Scientist: The binder covers a mostly helical surface of an aspartyl-phosphate phosphatase Spo0E family protein from a Bacillota bacterium.

The target sequence is MPNMAANMLLQEMEGLRRELDRILEANPELLGSQQVYALSARLDNLITCYMRFMAKSPDKTLVITEHQAP

The starting minibinder, 93 residues long, is MEEKLEEILKKLKEATKTMSPGTQKEVIEIFKNYFKKIKELEKKGEEGKKEIKKLLKNLKIFSELWIEFGGKHHAKRIKIFKEIVEIIDELLN

A model of the two together, with the target as the first chain:
């Protein structure tokens, strides 16, 4: 599950980044709002989780094991 | 080497100022743990160089995550992480 978890984190990070971009593109005045702050903080947490996960595991092996799940 | 790692740490503290305190602390700690390993390997001279490059490449990947996912609302953060990548590239050359 390690490469599955890493891939899921990247997908959530990309989805949240896209949601933030969409909200701010449509509603630039929401910059600094609690809504944008909460989403931005959640994205920061996901990126940090990914870093933590990768720091504890071999980076390229985890990506490769997505295709060779034990 | 140590002088460049201290420069990265200073920039990292500035780049992470807009994160929650818990998140900022963890990001800085992850980088510091890599720096500790790099400094230990540096004491081994030529034997440690290949692993040092591997650790520096990992730190570059981490910095690039913050660049890619930073968005326009974090323009200053993105600029500083790009500066961090430049320093890492100097160390990798």
């Amino acid at each position: 599950m390690p490469n599955m978890a890493a891939n899921m984190l990247l997908q959530e990070m990309e989805g949240l980044r896209r949601e933030l971009d969409r909200i701010l593109e449509a509603n630039p005045e929401l910059l600094g709002s609690q809504q944008v702050y909460a989403l931005s903080a959640r994205l920061d947490n996901l990126i940090t989780c990914y870093m933590r996960f990768m720091a504890k595991s071999p980076d390229k092996t985890l990506v490769i094991t997505e295709h060779q799940a034990p | 080497m140590e002088e460049k790692l201290e420069e990265i740490l200073k920039k990292l503290k500035e780049a992470t100022k807009t994160m929650s305190p818990g998140t900022q602390k963890e990001v800085i700690e992850i980088f510091k743990n890599y720096f500790k390993k790099i400094k230990e390997l540096e004491k081994k001279g030529e034997e440690g160089k290949k692993e040092i490059k591997k650790l520096l490449k990992n730190l570059k990947i981490f910095s690039e995550l913050w660049i890619e996912f930073g968005g326009k609302h974090h323009a200053k953060r993105i600029k500083i992480f790009k500066e961090i990548v430049e320093i890492i590239d100097e160390l990798l050359n």

What does that surface offer?

Colleague: A nonpolar stretch around target I47, Y50, M51 and M54, bordered by charged residues such as R17, D44 and R52. Binder helices 2 and 3 lie against it, and the loop after helix 3 reaches target L24 and S40. All structures and binding changes here are computed predictions, unconfirmed by measurement. Each round mutates the reference, the best design so far.

Scientist: The first round is Y34E+F62W+L65F. Y34 in helix 2 touches target A55. In helix 3, F62 rests on target M51, M54 and A55, and L65 on Y50. Is this expected to raise or lower affinity?

Colleague: To lower it sharply. E34 has no lasting contact, while W62 keeps the same partners and F65 adds target L10. Losing the tyrosine or crowding the interface with larger rings could be responsible.

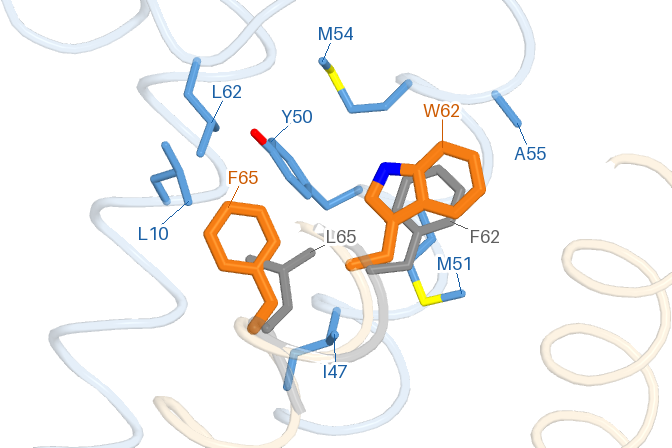
F62W and L65F near target Y50, M51 and M54, with old side chains gray, new ones orange and target residues blue. The close-ups each come from a single predicted structure, whose polar contacts are dashed; only those that persist from model to model count as bonds in the text.

Scientist: I30 in helix 2 lies against target M51. I claim I30M binds about as well as the reference. True or false?

Colleague: True, as predicted. Methionine keeps target M51 and reaches R52, though binder V27 loses target T48. One nonpolar side chain seems able to replace the other.

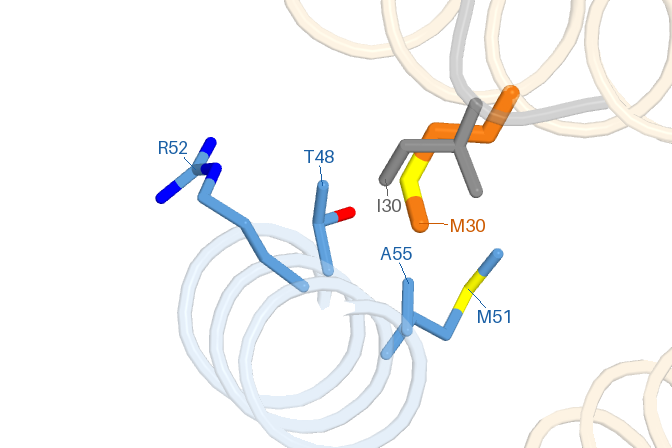
I30M beside target T48, M51 and R52.

Scientist: G71, in the loop, has no stable target contact. Would binding suffer with G71P?

Colleague: No, it is predicted to improve, so this becomes the reference. Proline nestles against target L20, S40 and L43. Binder K72 gains a salt bridge to target D21 but sits near the like-charged R17, and binder H73 and H74 lose their hydrogen bonds to S40. Proline probably fills a nonpolar patch that glycine leaves bare, and may stiffen the loop.

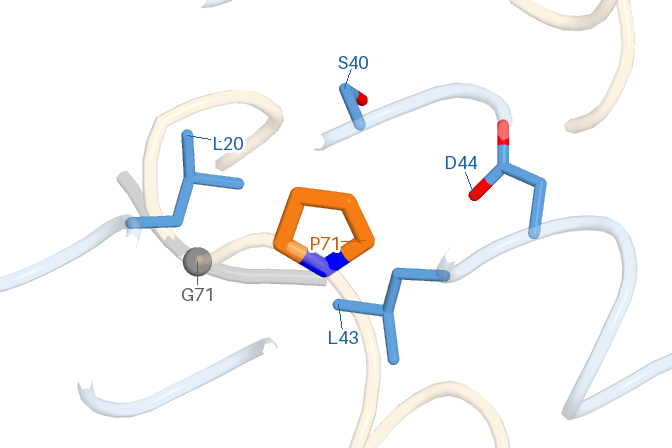
G71P with target L20, S40 and L43.

Scientist: N58 in helix 3 grazes target P58. Keep or toss N58Q?

Colleague: Either, since predicted binding is about the same, and the reference stays. The longer glutamine reaches target L62, apparently too peripheral a contact to matter.

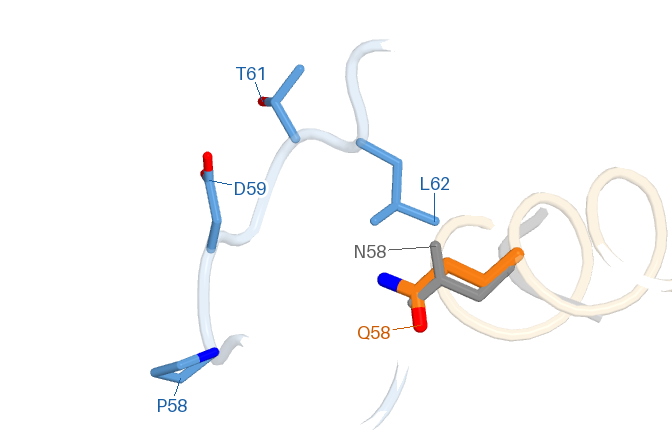
N58Q near target P58 and L62.

Scientist: T23 in helix 2 touches target D44 and, in the starting model, hydrogen-bonds to N45. How does T23Y alter the interaction?

Colleague: It diminishes the modelled interaction. Tyrosine meets both target residues and hydrogen-bonds to N45, while binder V27 shifts from target T48 to M51. The bulky ring may displace the helix slightly.

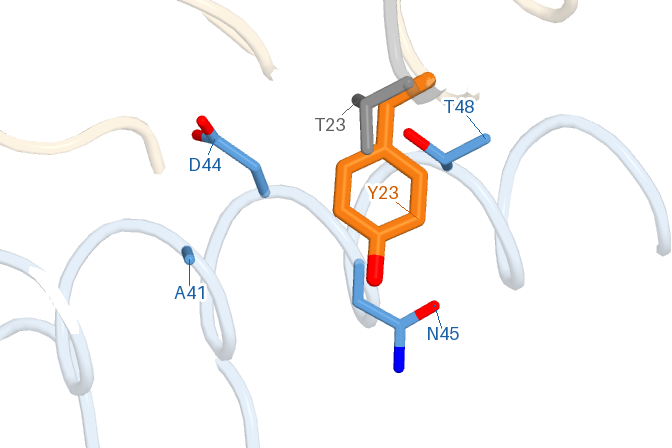
T23Y beside target D44, N45 and T48.

Scientist: Now I30M+F62Y+P71N. I30 and F62 share target M51, and P71 sits on target L20, S40 and L43. Expected to enhance or reduce affinity?

Colleague: To reduce it. M30 again reaches target R52, and Y62 adds a hydrogen bond to the backbone of target A55, but N71 retains only L20. I suspect the lost proline, since asparagine suits a leucine patch poorly, though it isn't isolated here.

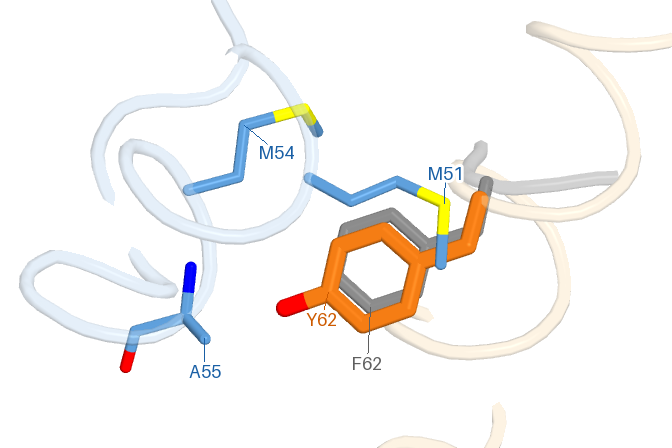
F62Y against target M51, M54 and A55.

Scientist: I61 in helix 3 brushes target L62 and I64. True or false: I61S and the reference bind about equally?

Colleague: True in the predictions, so the reference stands. Serine makes no persistent contact, suggesting those glancing touches contribute little.

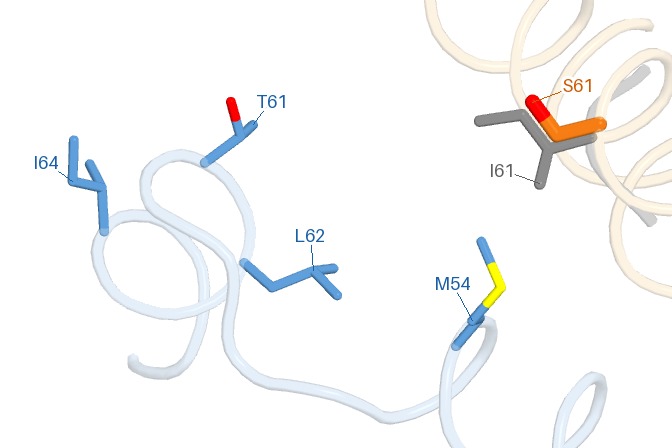
I61S near target L62 and I64.

Scientist: E68 in helix 3 only skims target R17, I64 and H67. Would E68M hurt binding?

Colleague: No, it is expected to hold steady, and the reference is unchanged. M68 hydrogen-bonds to target R17 through backbone, which needs no particular side chain.

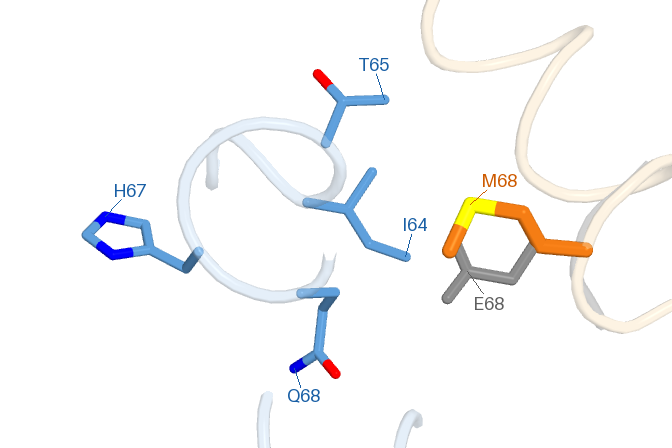
E68M near target I64 and H67.

Scientist: K49 in helix 3 makes no regular contact with the target. K49E: keep or toss?

Colleague: Either; computed binding is essentially unaffected, so it isn't carried forward. Glutamate makes no contact either, and the charge reversal is presumably too remote to count.

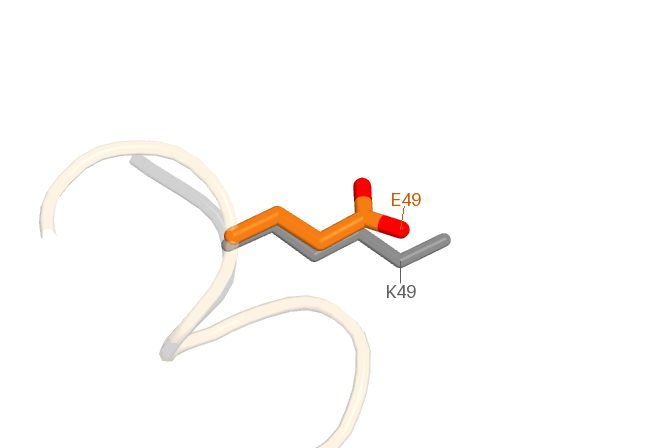
K49E, with no target residue close enough to draw.

Scientist: Take Y34K+N58T+E64R. Y34 rests on target A55, N58 grazes target P58, and E64 in helix 3 has no firm contact. What happens to the interaction?

Colleague: It is predicted to stay much as it is, and so the reference stays too. K34 just brushes target A55, T58 meets target L62, and R64 remains free. The tyrosine looks dispensable, so its loss alone is an unlikely explanation for the first round.

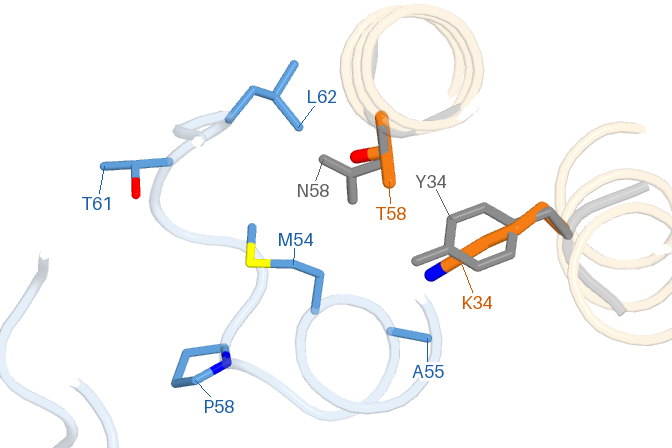
N58T and Y34K near target A55, P58 and L62.

Scientist: Next is I30E+F31I+F69H. I30 and F31 in helix 2 press on target M51, and F69 in helix 3 lies across target L10, M13, E14 and I47. Should affinity rise or fall?

Colleague: It is expected to fall steeply. E30 and I31 both let go of target M51. H69 hydrogen-bonds to target E14 but loses I47, and binder K72 loses its salt bridge. Uncovering nonpolar surface probably costs more than a hydrogen bond repays, though the blame can't be divided.

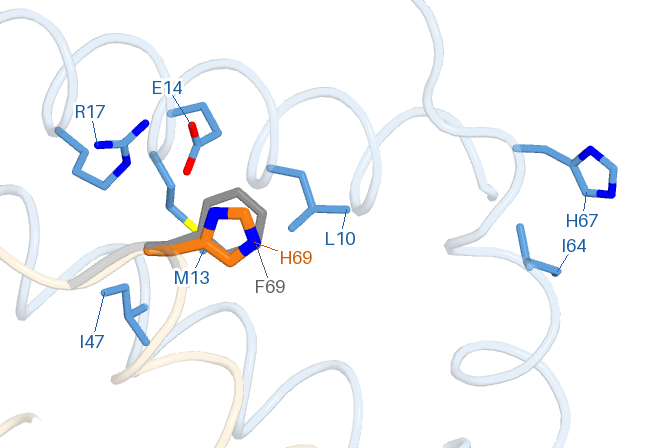
F69H among target L10, M13, E14 and I47.

Scientist: Consider V27F+F69L+H73Y. V27 in helix 2 touches target T48, F69 spans target L10 to I47 as before, and H73 in the loop meets target L24 and L31. About equal to the reference, true or false?

Colleague: False; predicted binding is far worse. F27 moves to target M51, L69 loses target L10, and binder E26 comes off T48. Y73 adds target L20 and a hydrogen bond to S40. Bulk at 27 or shorter reach at 69 may outweigh those gains.

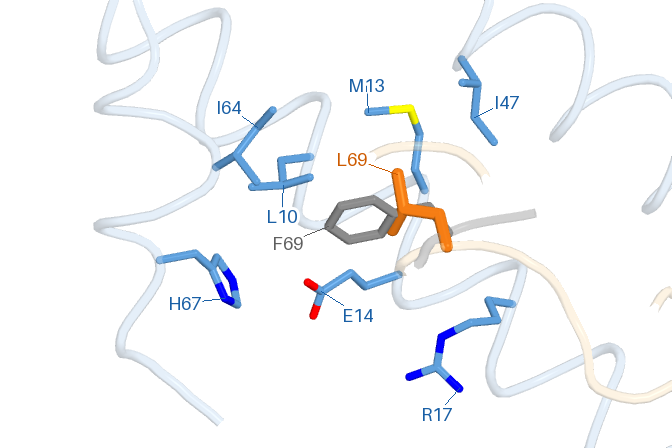
F69L near target L10, M13 and I47.

Scientist: And I30M+F69L+R77F? I30 touches target M51, F69 has those same partners, and R77 in helix 4 forms a salt bridge with target D44. Would binding suffer?

Colleague: Yes, heavily, by prediction. M30 spreads over target T48, M51 and R52, but L69 again misses L10, F77 finds no partner, and the K72 salt bridge goes too. Since I30M alone was neutral earlier, the lost ring and the lost arginine are the likelier causes.

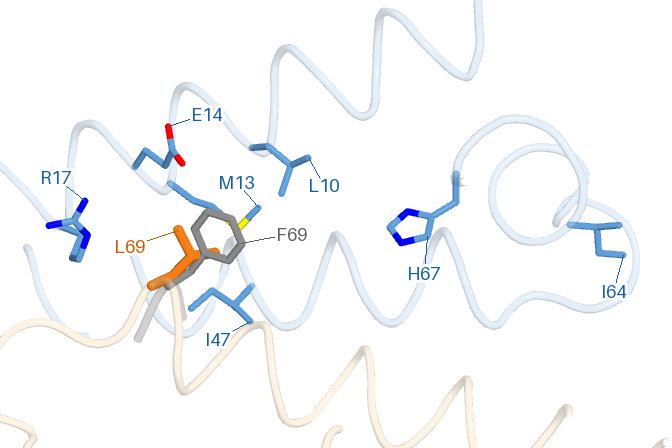
F69L with target L10, M13, E14 and I47.

Scientist: Now K36E+N58Q+K72A. K36 in helix 2 has no stable contact, N58 grazes target P58, and K72 in the loop pairs with target D21 while lying close to R17. Keep or toss?

Colleague: Keep; predicted binding improves, making this the reference. E36 and Q58 have no lasting contacts. A72 makes a backbone hydrogen bond to target D21, and binder H73 regains its bond to S40 as P71 leaves that serine. Relieving repulsion from target R17 may be worth more than the salt bridge, but K72A is never tried alone.

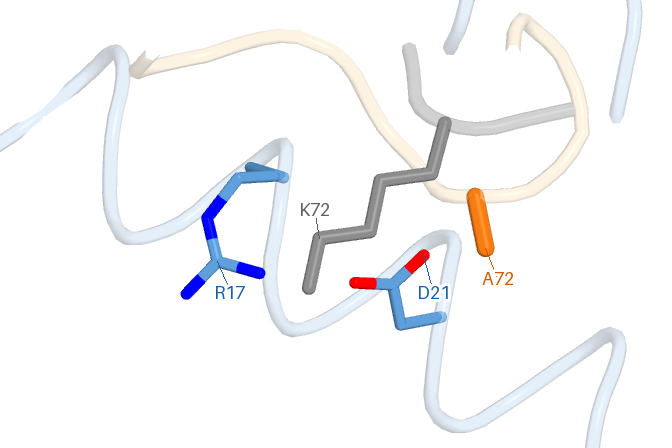
K72A beside target R17 and D21.

Scientist: Take F31L+K57Y+F69L. F31 rests on target M51, K57 in helix 3 has no regular contact, and F69 covers target L10, M13, E14 and I47. How does the interaction change?

Colleague: It is predicted to weaken. Binder L31 scarcely reaches target M51, Y57 stays free, and L69 holds only M13. Binder A72 and H73 lose their hydrogen bonds, although backbone bonds to target R17 appear. The leucines probably cover too little of the surface the rings occupy.

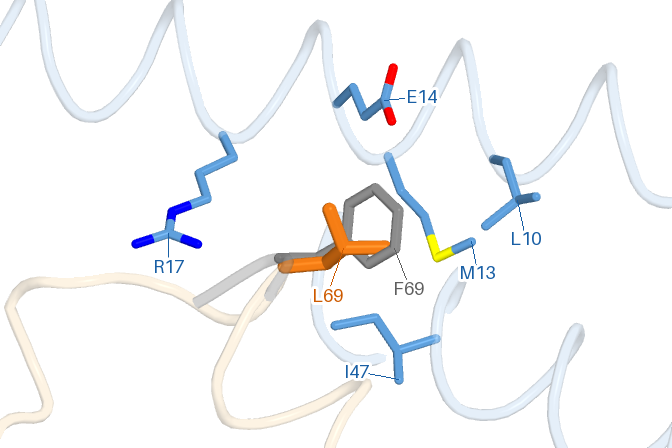
F69L near target M13, R17 and I47.

Scientist: Then K57E+W66F+F69Y. K57 is free, W66 in helix 3 lies on target D44, I47 and M51, and F69 is as before. Expected to enhance or reduce affinity?

Colleague: Neither, so the reference remains. E57 stays free, F66 keeps target I47 and M51, and Y69 keeps L10, M13 and E14. Binder M19 and L65 pick up target D44 and I47, respectively. Retaining aromatic rings, with neighbours covering the gaps, plausibly preserves the fit.

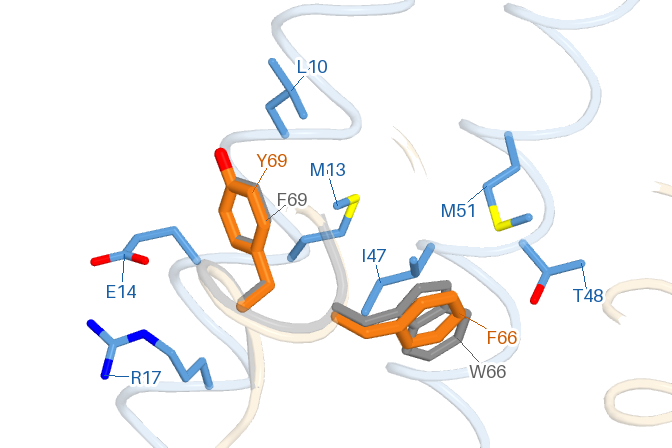
F69Y and W66F near target L10, M13, I47 and M51.

Scientist: Which design comes out best overall?

Colleague: The one carrying K36E+N58Q+G71P+K72A, predicted to bind far better than the start, with a confidently modelled interface.

Its sequence is MEEKLEEILKKLKEATKTMSPGTQKEVIEIFKNYFEKIKELEKKGEEGKKEIKKLLKQLKIFSELWIEFGPAHHAKRIKIFKEIVEIIDELLN

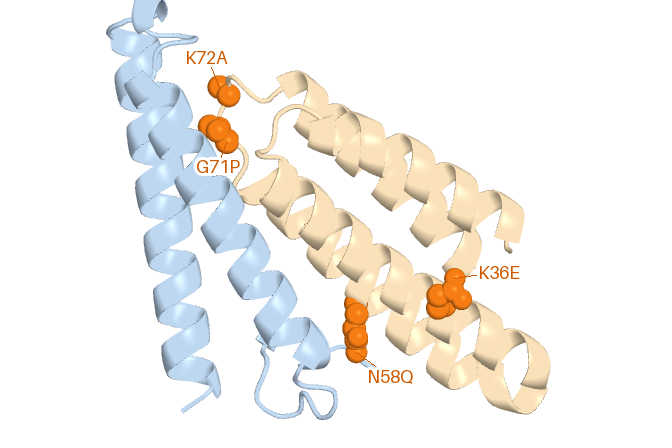
The final complex, with the target pale blue, the binder pale orange and side chains that differ from the start as orange spheres.

Scientist: So what does this target want from a binder?

Colleague: The predictions favor nonpolar cover for target I47, Y50, M51 and M54, supplied by binder I30, F31, F62, L65 and W66. Methionine is tolerated at 30, and apparently phenylalanine at 66. Position 69 seems to want a large aromatic ring, phenylalanine or tyrosine, reaching target L10 and M13. In the loop, the clearest gain is proline at 71 against target L20 and L43, with alanine at 72 plausibly helping beside R17. The best design also keeps salt bridges from binder E26 to target R52 and from binder R77 to target D44.

The predictions disfavor a bulky ring at 23. Combinations that shrink 31 or 69, put charge at 30, remove R77, or enlarge 27 or both 62 and 65 also fare poorly, though individual blame is uncertain. Binder positions 49, 58, 61 and 68 make little predicted difference with the mutations tried singly.